User: What surface does this antibody Fv cover on its target, a 4Fe-4S ferredoxin-type domain-containing protein from Betaproteobacteria?

Target sequence: MKTSRQVPNPVIDTARCTGCGWCVPTCHLHLLSLERQGWEKFSVLSNADACTGCTKCAVRCPFGAITMQPSPD

Starting design: VH: QVQLVESGPEMRKPGESLKISCKTSGYSFTSYFIAWVRQLPGKGLQWMGIIYPRNSITRYHPSVQGHVTMSTDSSLTTAYLQWSSLKASDTGIYYCARLDRGGDGLFIFDSWGQGTLVTVSS VL: DIQLTQSPDSLAVSLGERATINCKSSQSLYEYYYNKNYLAWYQHKSGQPPKLLFFWASTRASGVSDRFSGSGSGTDFTLTIDNLQAEDVALYYCQHSDFGNYNFGQGTKLEIK

Structure prediction before any mutation:
């Protein structure tokens, strides 16, 4: 990491997310997991600072539930 | 006991509309996808689409995109498959199935309806 | 887009013998993170709805006889039926799930010789 440029991070739209889990193995840094909220599961990003902004999770979501957005950090 | 019960056989002419149903019971309707899978004469099983009842998100097989519409009514725990204009080539058996989301990206058709025979002929 | 090709298209096997059905995918179905192959097998008997036999290639579904076994990894998978019984006459399908695709193989018809 040579620059302080902010990379985009995945943002999960819980209205679209189905809890299918396809995004979890897509992230080779293991930053995505399924978290329970009541009776539902949603993908959640952890350790956002480690994200490289590779976009694979957003591309592979079959339901369009993940978008890449600029990190405020 | 998980159960999917489909509406009865249908006979139609080309150009007519049709809506068939799949009534579910024995599980939380909004926690599983419903899939529609068809078998055309002399062909194998073909997935047509899936719908997630909690938020109505759908995904269609390209061969039926724009030709059919899937919907659900959570108050009736019922899924629907609908044509606005049938073709003779739509003749076949239509299954609804529960699609387990798996959590690990696994999608399997773990419970099936009995099938609805749809016959479209002049 | 992943395609599944089954072989043979049909086979006839004597009662009590072993039937072997193969499924080949156009791309690997192995998922490294979970160490799982995303392939399922179904039985479709005449006049009945399809029935799930295996998922994750080799994990037996509830209520499936131990005469059946699923094996394979990557692109090559096998369904084996030992001690063939008359009730095993059916069409057999492999199926994958991958990024919103749920394609079936073309099917294999199993008959008693």
């Amino acid at each position: 990491m040579k620059t302080s440029r902010q990379v985009p991070n995945p943002v999960i739209d819980t209205a679209r997310c189905t809890g299918c889990g396809w995004c979890v193995p897509t992230c080779h840094l293991h930053l995505l997991s399924l978290e329970r909220q009541g009776w539902e599961k949603f993908s959640v990003l952890s350790n956002a600072d480690a994200c490289t902004g590779c976009t694979k999770c957003a591309v592979r979501c079959p339901f369009g539930a993940i978008t890449m957005q600029p990190s405020p950090d | 006991q998980v159960q999917l019960v489909e509406s009865g056989p249908e006979m139609r002419k080309p150009g007519e509309s049709l809506k068939i149903s799949c009534k579910t019971s024995g599980y939380s309707f909004t926690s599983y996808f419903i899939a529609w899978v068809r078998q055309l004469p002399g062909k194998g099983l073909q997935w047509m689409g899936i719908i997630y009842p909690r938020n109505s998100i759908t995904r269609y097989h390209p061969s039926v995109q724009g030709h059919v519409t899937m919907s659900t009514d959570s108050s009736l725990t019922t899924a629907y498959l609908q044509w606005s204009s049938l073709k003779a080539s739509d003749t076949g058996i239509y299954y609804c199935a529960r699609l387990d989301r798996g959590g690990d990206g696994l999608f399997i058709f773990d419970s099936w309806g009995q099938g609805t025979l749809v016959t479209v002929s002049s | 887009d992943i395609q599944l090709t089954q072989s043979p298209d049909s086979l006839a096997v004597s009662l009590g013998e072993r039937a072997t059905i193969n499924c080949k995918s156009s791309q690997s179905l192995y998922e490294y993170y979970y160490n799982k192959n995303y392939l399922a097998w179904y039985q479709h008997k005449s006049g009945q709805p399809p029935k799930l036999l295996f998922f994750w290639a080799s994990t037996r579904a509830s209520g499936v006889s131990d005469r059946f076994s699923g094996s394979g990894s990557g692109t090559d998978f096998t369904l084996t039926i030992d001690n063939l019984q008359a009730e095993d006459v059916a069409l057999y399908y492999c199926q994958h799930s991958d990024f919103g695709n749920y394609n079936f193989g073309q099917g294999t018809k199993l008959e008693i010789k």

Model: It covers the target loop from A15 to W22, helical V24, P25 and R60, and nearby H30, E40, F42 and F63. VH surrounds target T18 and F63 and hydrogen-bonds to the loop's backbone, while VL lies over W22 and P25. Numbering runs sequentially along each chain, not by an antibody scheme. All structures and binding changes here are computed, with no measurement to confirm them.

User: VL F99, in CDR-L3, rests against target W22 and R60. What does F99->R do?

Model: The swap is predicted to be harmless but no gain, so the start remains the reference, the best design so far. Arginine sits near the like-charged target R60, and VH G105 loses its hydrogen bond to W22. New contacts, from VH R59 to target P62 and VL Y34 to the G21 backbone, may offset this.

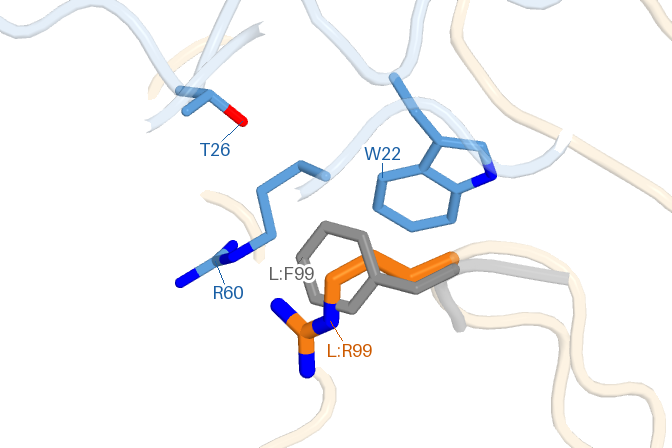
VL F99->R beside target W22, T26 and R60, with the old side chain gray, the new one orange and target residues blue. The close-ups each come from a single predicted structure, whose polar contacts are dashed; only those that persist from model to model count as bonds in the text.

User: VH F33, in CDR-H1, lies against target T18 and F63. What about F33->G?

Model: This variant underperforms in silico. It cannot be placed reliably on the target, but losing the ring presumably leaves a gap over both residues.

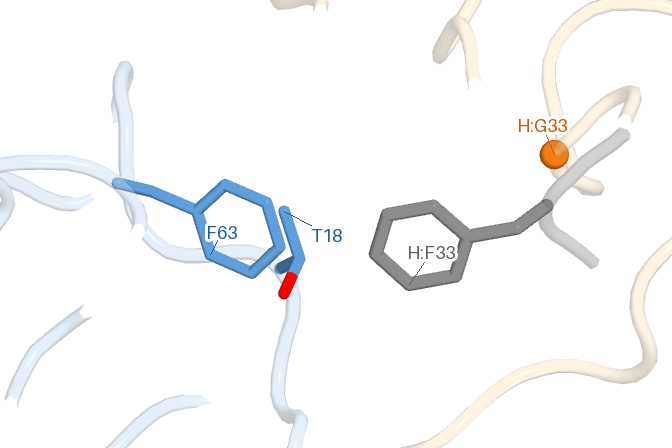
VH F33->G with target T18 and F63.

User: Back at VL F99, against target W22 and R60, how does F99->V fare?

Model: It is predicted to be helpful and becomes the reference. Valine touches target C20, W22 and F63, suggesting that a compact side chain fits this nonpolar patch. VL E31 gains a salt bridge to target R60, and the P62 and G21 contacts appear again. VH R54 leaves target F42, and VH G105 loses its W22 bond.

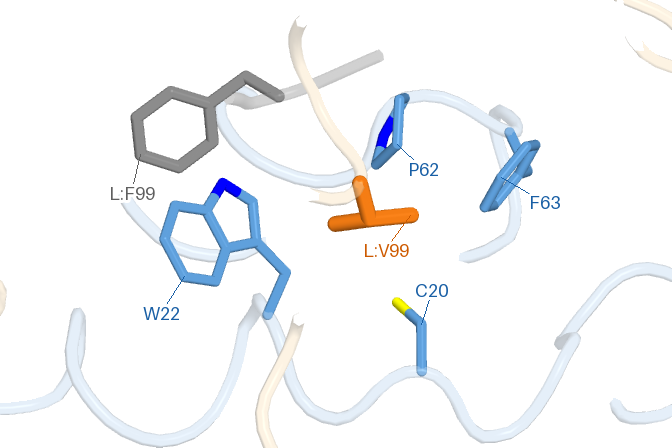
VL F99->V near target C20, W22, P62 and F63, with the old binder overlaid on the new pose.

User: VH F107, in CDR-H3, now only grazes target F63. What happens with F107->Y?

Model: The variant underperforms badly in silico and has no dependable pose. The added hydroxyl may be buried without a partner, though so slight a contact does not explain so large a loss.

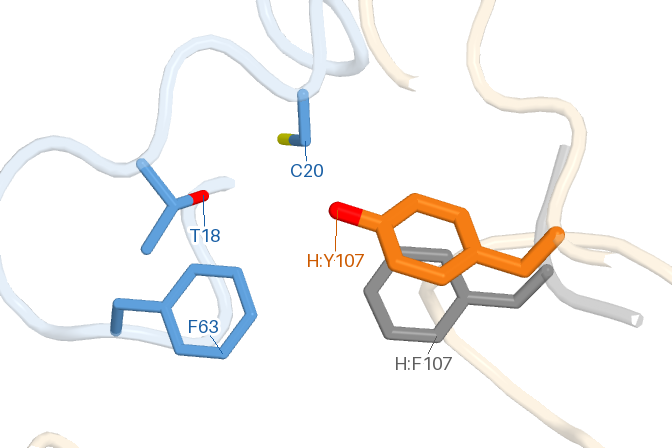
VH F107->Y with target T18, C20 and F63.

User: VH S28, in CDR-H1, has no lasting contact with the target. And S28->R?

Model: It outperforms the reference in silico and is carried forward. Arginine lies against target W39, and VH R54 gains a hydrogen bond to the target T14 backbone. The long cationic side chain probably widens the interface by reaching an aromatic ring that serine cannot.

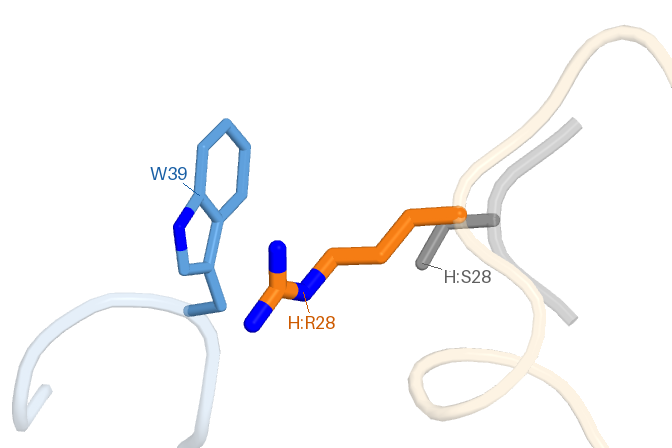
VH S28->R with target W39.

User: VH I57, in CDR-H2, touches target R16 and F63. How does I57->Y compare?

Model: This swap is predicted to be harmful. Tyrosine keeps F63 but loses R16, while VH I50 and R59 come away from target F63 and P62, respectively. The ring may crowd its neighbours, outweighing new contacts from VH S31 to target E40 and VL E31 to target W22.

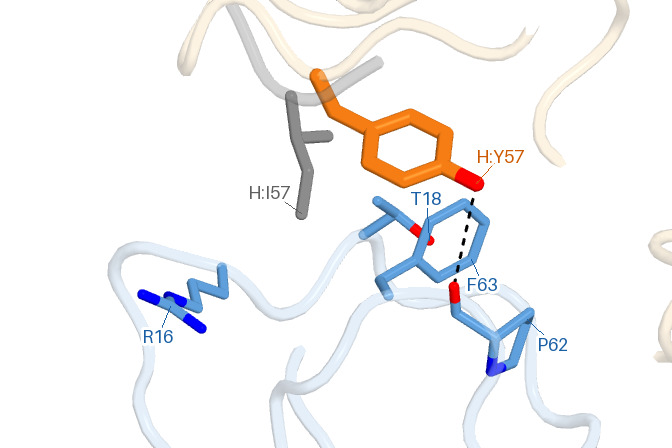
VH I57->Y among target R16, T18, P62 and F63.

User: VL V99 meets target C20, W22 and F63. What does V99->L give?

Model: In silico, it underperforms. Leucine keeps W22 but trades C20 and F63 for target P62, and VH I50 also loses F63. Shape seems to matter here as well as hydrophobicity.

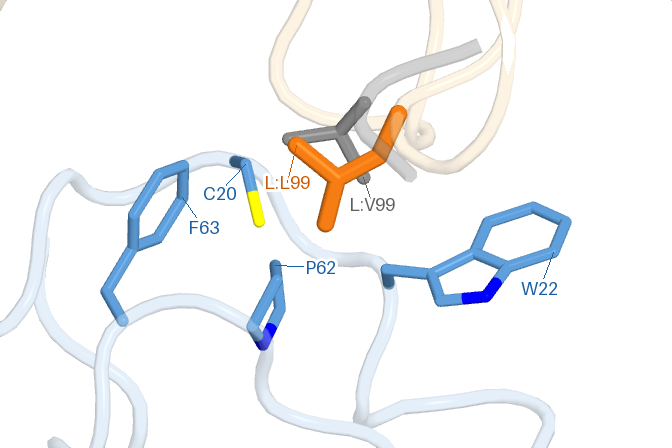
VL V99->L with target C20, W22, P62 and F63.

User: Consider VH R28->E and R54->T with VL D98->Y and V99->K. On the target, R28 touches W39, and R54 salt-bridges E40 and bonds to the T14 and C17 backbone. D98 touches W22, and V99 meets C20, W22 and F63.

Model: Together they are predicted to be very harmful, and no trustworthy pose emerges. Removing both arginines plausibly costs their contacts, and lysine brings charge to a nonpolar patch, but no single swap can be blamed.

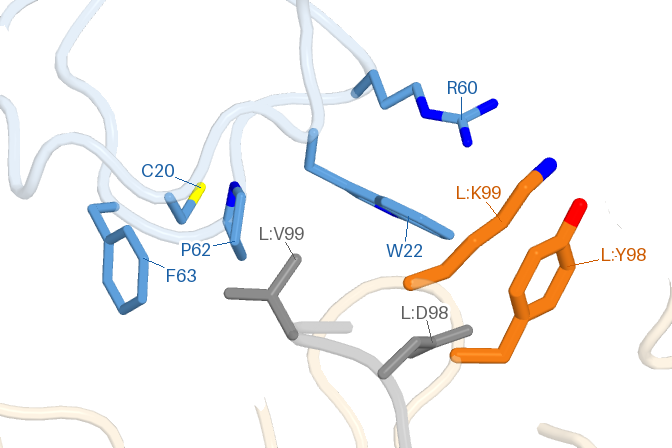
VL V99->K and D98->Y, overlaid on the earlier design's pose, with target C20, W22, R60, P62 and F63.

User: With VL V99 still on target C20, W22 and F63, what about V99->F alone?

Model: The reversal underperforms in silico, so valine stays. Phenylalanine touches only W22, again suggesting that valine fits better in these surroundings.

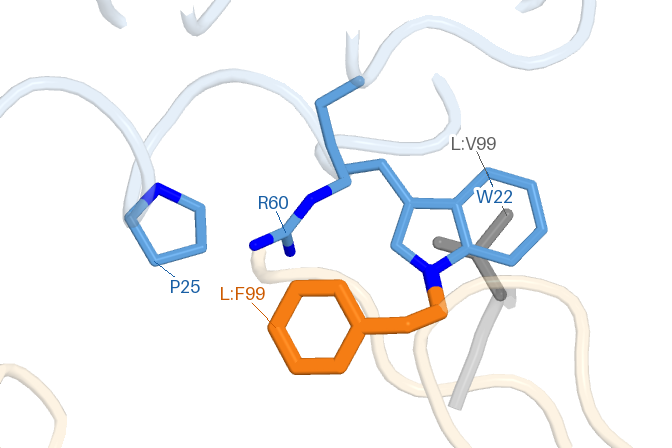
VL V99->F near target W22, P25 and R60, with the old binder superimposed on the new pose.

User: Now take VH I57->Q and T58->I with VL V99->F and Y102->R. I57 touches target R16 and F63, and V99 touches target C20, W22 and F63. Neither T58 nor Y102 makes a consistent contact.

Model: This variant outperforms in silico, and all four swaps enter the reference. VH Q57 hydrogen-bonds to the target R16 backbone and lies against T18 and F63. VL F99 touches target C20 and W22, while VH I58 and VL R102 make no stable contact.

VH S31 gains a hydrogen bond to target E40, and VH N55 and R59 bond to the backbone of target C17 and P62, respectively. Bonds from VH R101 to target T18 and VL Y34 to target G21 disappear. Better hydrogen bonding around CDR-H2 may explain the gain, but credit cannot go to one swap, and V99->F alone is predicted to hurt.

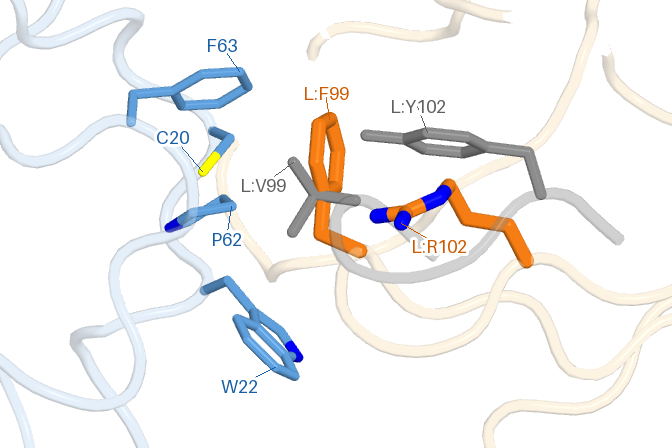
VL V99->F and Y102->R with target C20, W22, P62 and F63.

User: What of VH F29->D with VL Y34->F, S97->D and D98->Y? Y34, in CDR-L1, rests on target P25 and D98 on target W22, while the others have no regular contact.

Model: The set underperforms severely in silico, leaving its placement uncertain. The new aspartates may disturb the shapes of CDR-H1 and CDR-L3. D98->Y also appears in the earlier set with a large predicted loss, but neither variant isolates it.

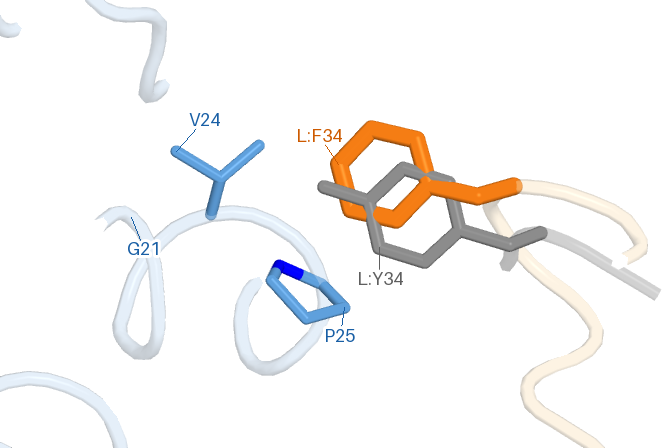
VL Y34->F with target G21, V24 and P25.

User: VL E31, in CDR-L1, sits against target P25. What follows from E31->H?

Model: It is predicted to be harmful. Histidine touches target W22 instead of P25. Losing negative charge near target R60 may also matter, although the reference no longer shows that salt bridge.

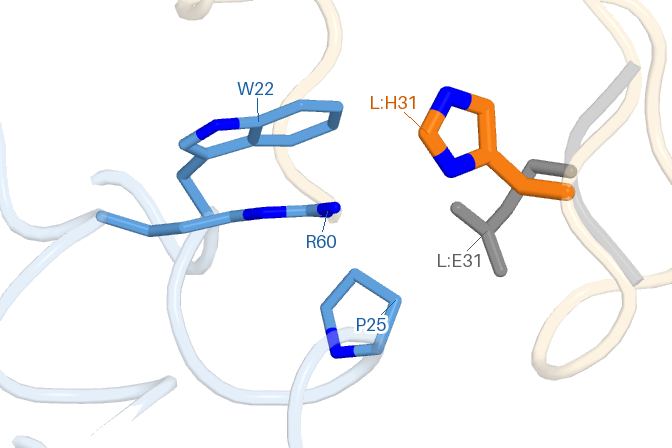
VL E31->H with target W22, P25 and R60.

User: VL S97, in CDR-L3, has no persistent target contact. How about S97->T?

Model: Threonine underperforms serine in silico. It also stays clear of the target, while VL F99 gains a contact with target P62. The contacts do not explain the result.

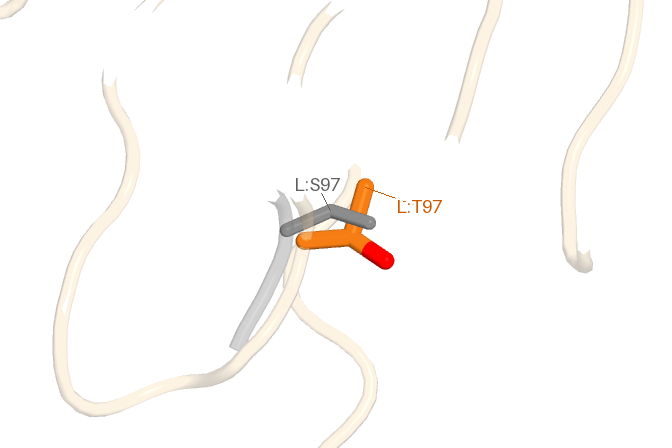
VL S97->T, with no target residue near enough to draw.

User: Suppose VH T30->R, Q57->F and R59->H come with VL G100->Y. On the target, T30 brushes E40 and G100 brushes W22. Q57 bonds to the R16 backbone and touches T18 and F63, and R59 bonds to the P62 backbone and touches P62 and F63.

Model: That combination is predicted to be strongly harmful. VH F57 retains only target F63, VH R30 and H59 hold no contact, and VH N55 loses its bond to target C17. VL Y100 does settle against target W22. The lost CDR-H2 hydrogen bonds are a likely cause, though the swaps' effects cannot be separated.

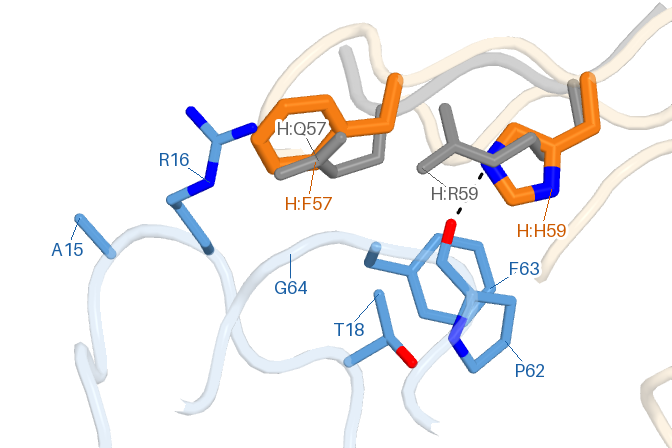
VH Q57->F and R59->H with target A15, R16, T18, P62, F63 and G64.

User: VH Y52, in CDR-H2, covers target T18 and hydrogen-bonds to E40. What does Y52->R do?

Model: It underperforms by a wide margin in silico, with no reliable bound arrangement. Arginine could in principle pair with E40, but it probably cannot reproduce the ring's fit against T18.

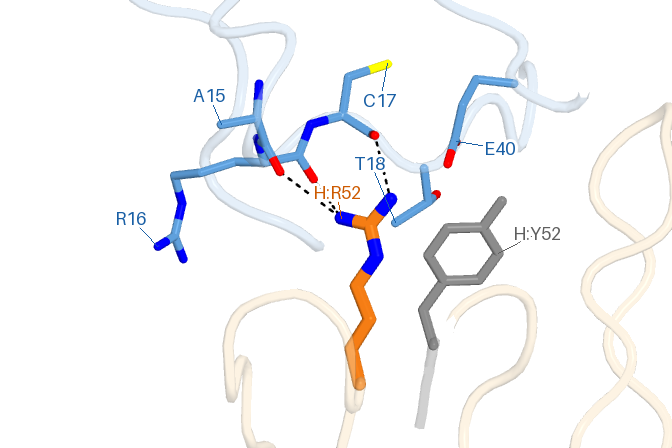
VH Y52->R with target A15, R16, C17, T18 and E40.

User: Which design is best overall?

Model: The one carrying VH S28->R, I57->Q and T58->I and VL Y102->R, with VL position 99 back at phenylalanine. It far outperforms the start in silico, and its interface is predicted with moderate confidence.

Final design: VH: QVQLVESGPEMRKPGESLKISCKTSGYRFTSYFIAWVRQLPGKGLQWMGIIYPRNSQIRYHPSVQGHVTMSTDSSLTTAYLQWSSLKASDTGIYYCARLDRGGDGLFIFDSWGQGTLVTVSS VL: DIQLTQSPDSLAVSLGERATINCKSSQSLYEYYYNKNYLAWYQHKSGQPPKLLFFWASTRASGVSDRFSGSGSGTDFTLTIDNLQAEDVALYYCQHSDFGNRNFGQGTKLEIK

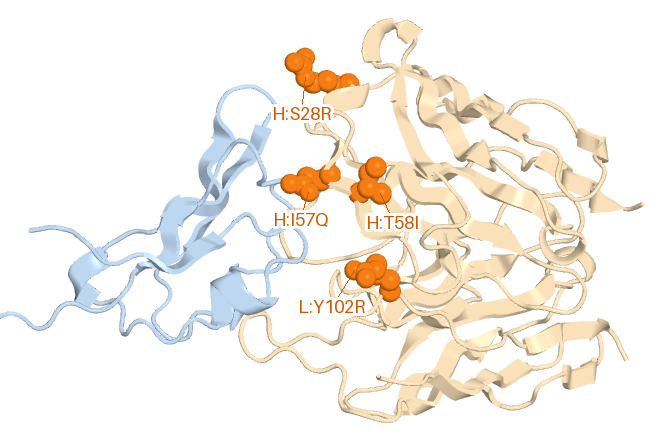
The whole final complex, target pale blue and binder pale orange, with side chains that differ from the start as orange spheres.

User: What does this target want from a binder?

Model: The predictions favor aromatic VH F33 and Y52 over target T18, with polar VH R54, N55, Q57 and R59 bonding to the target backbone and R54 also pairing with E40. Support for that polar group comes from contacts and combined swaps. They also favor arginine at VH 28, reaching target W39.

Around target W22 and P25, the preferred design keeps acidic VL E31 and D98, aromatic Y33 and Y34, and a nonpolar residue at VL 99. Valine does best there among single swaps, though the best combination carries phenylalanine.

The predictions argue against stripping the ring from VH 33, arginine at VH 52, aromatics at VH 57, histidine at VL 31 and leucine at VL 99. They also favor leaving VH F107 and VL S97 alone, since even conservative swaps there carry a computed cost despite little or no target contact.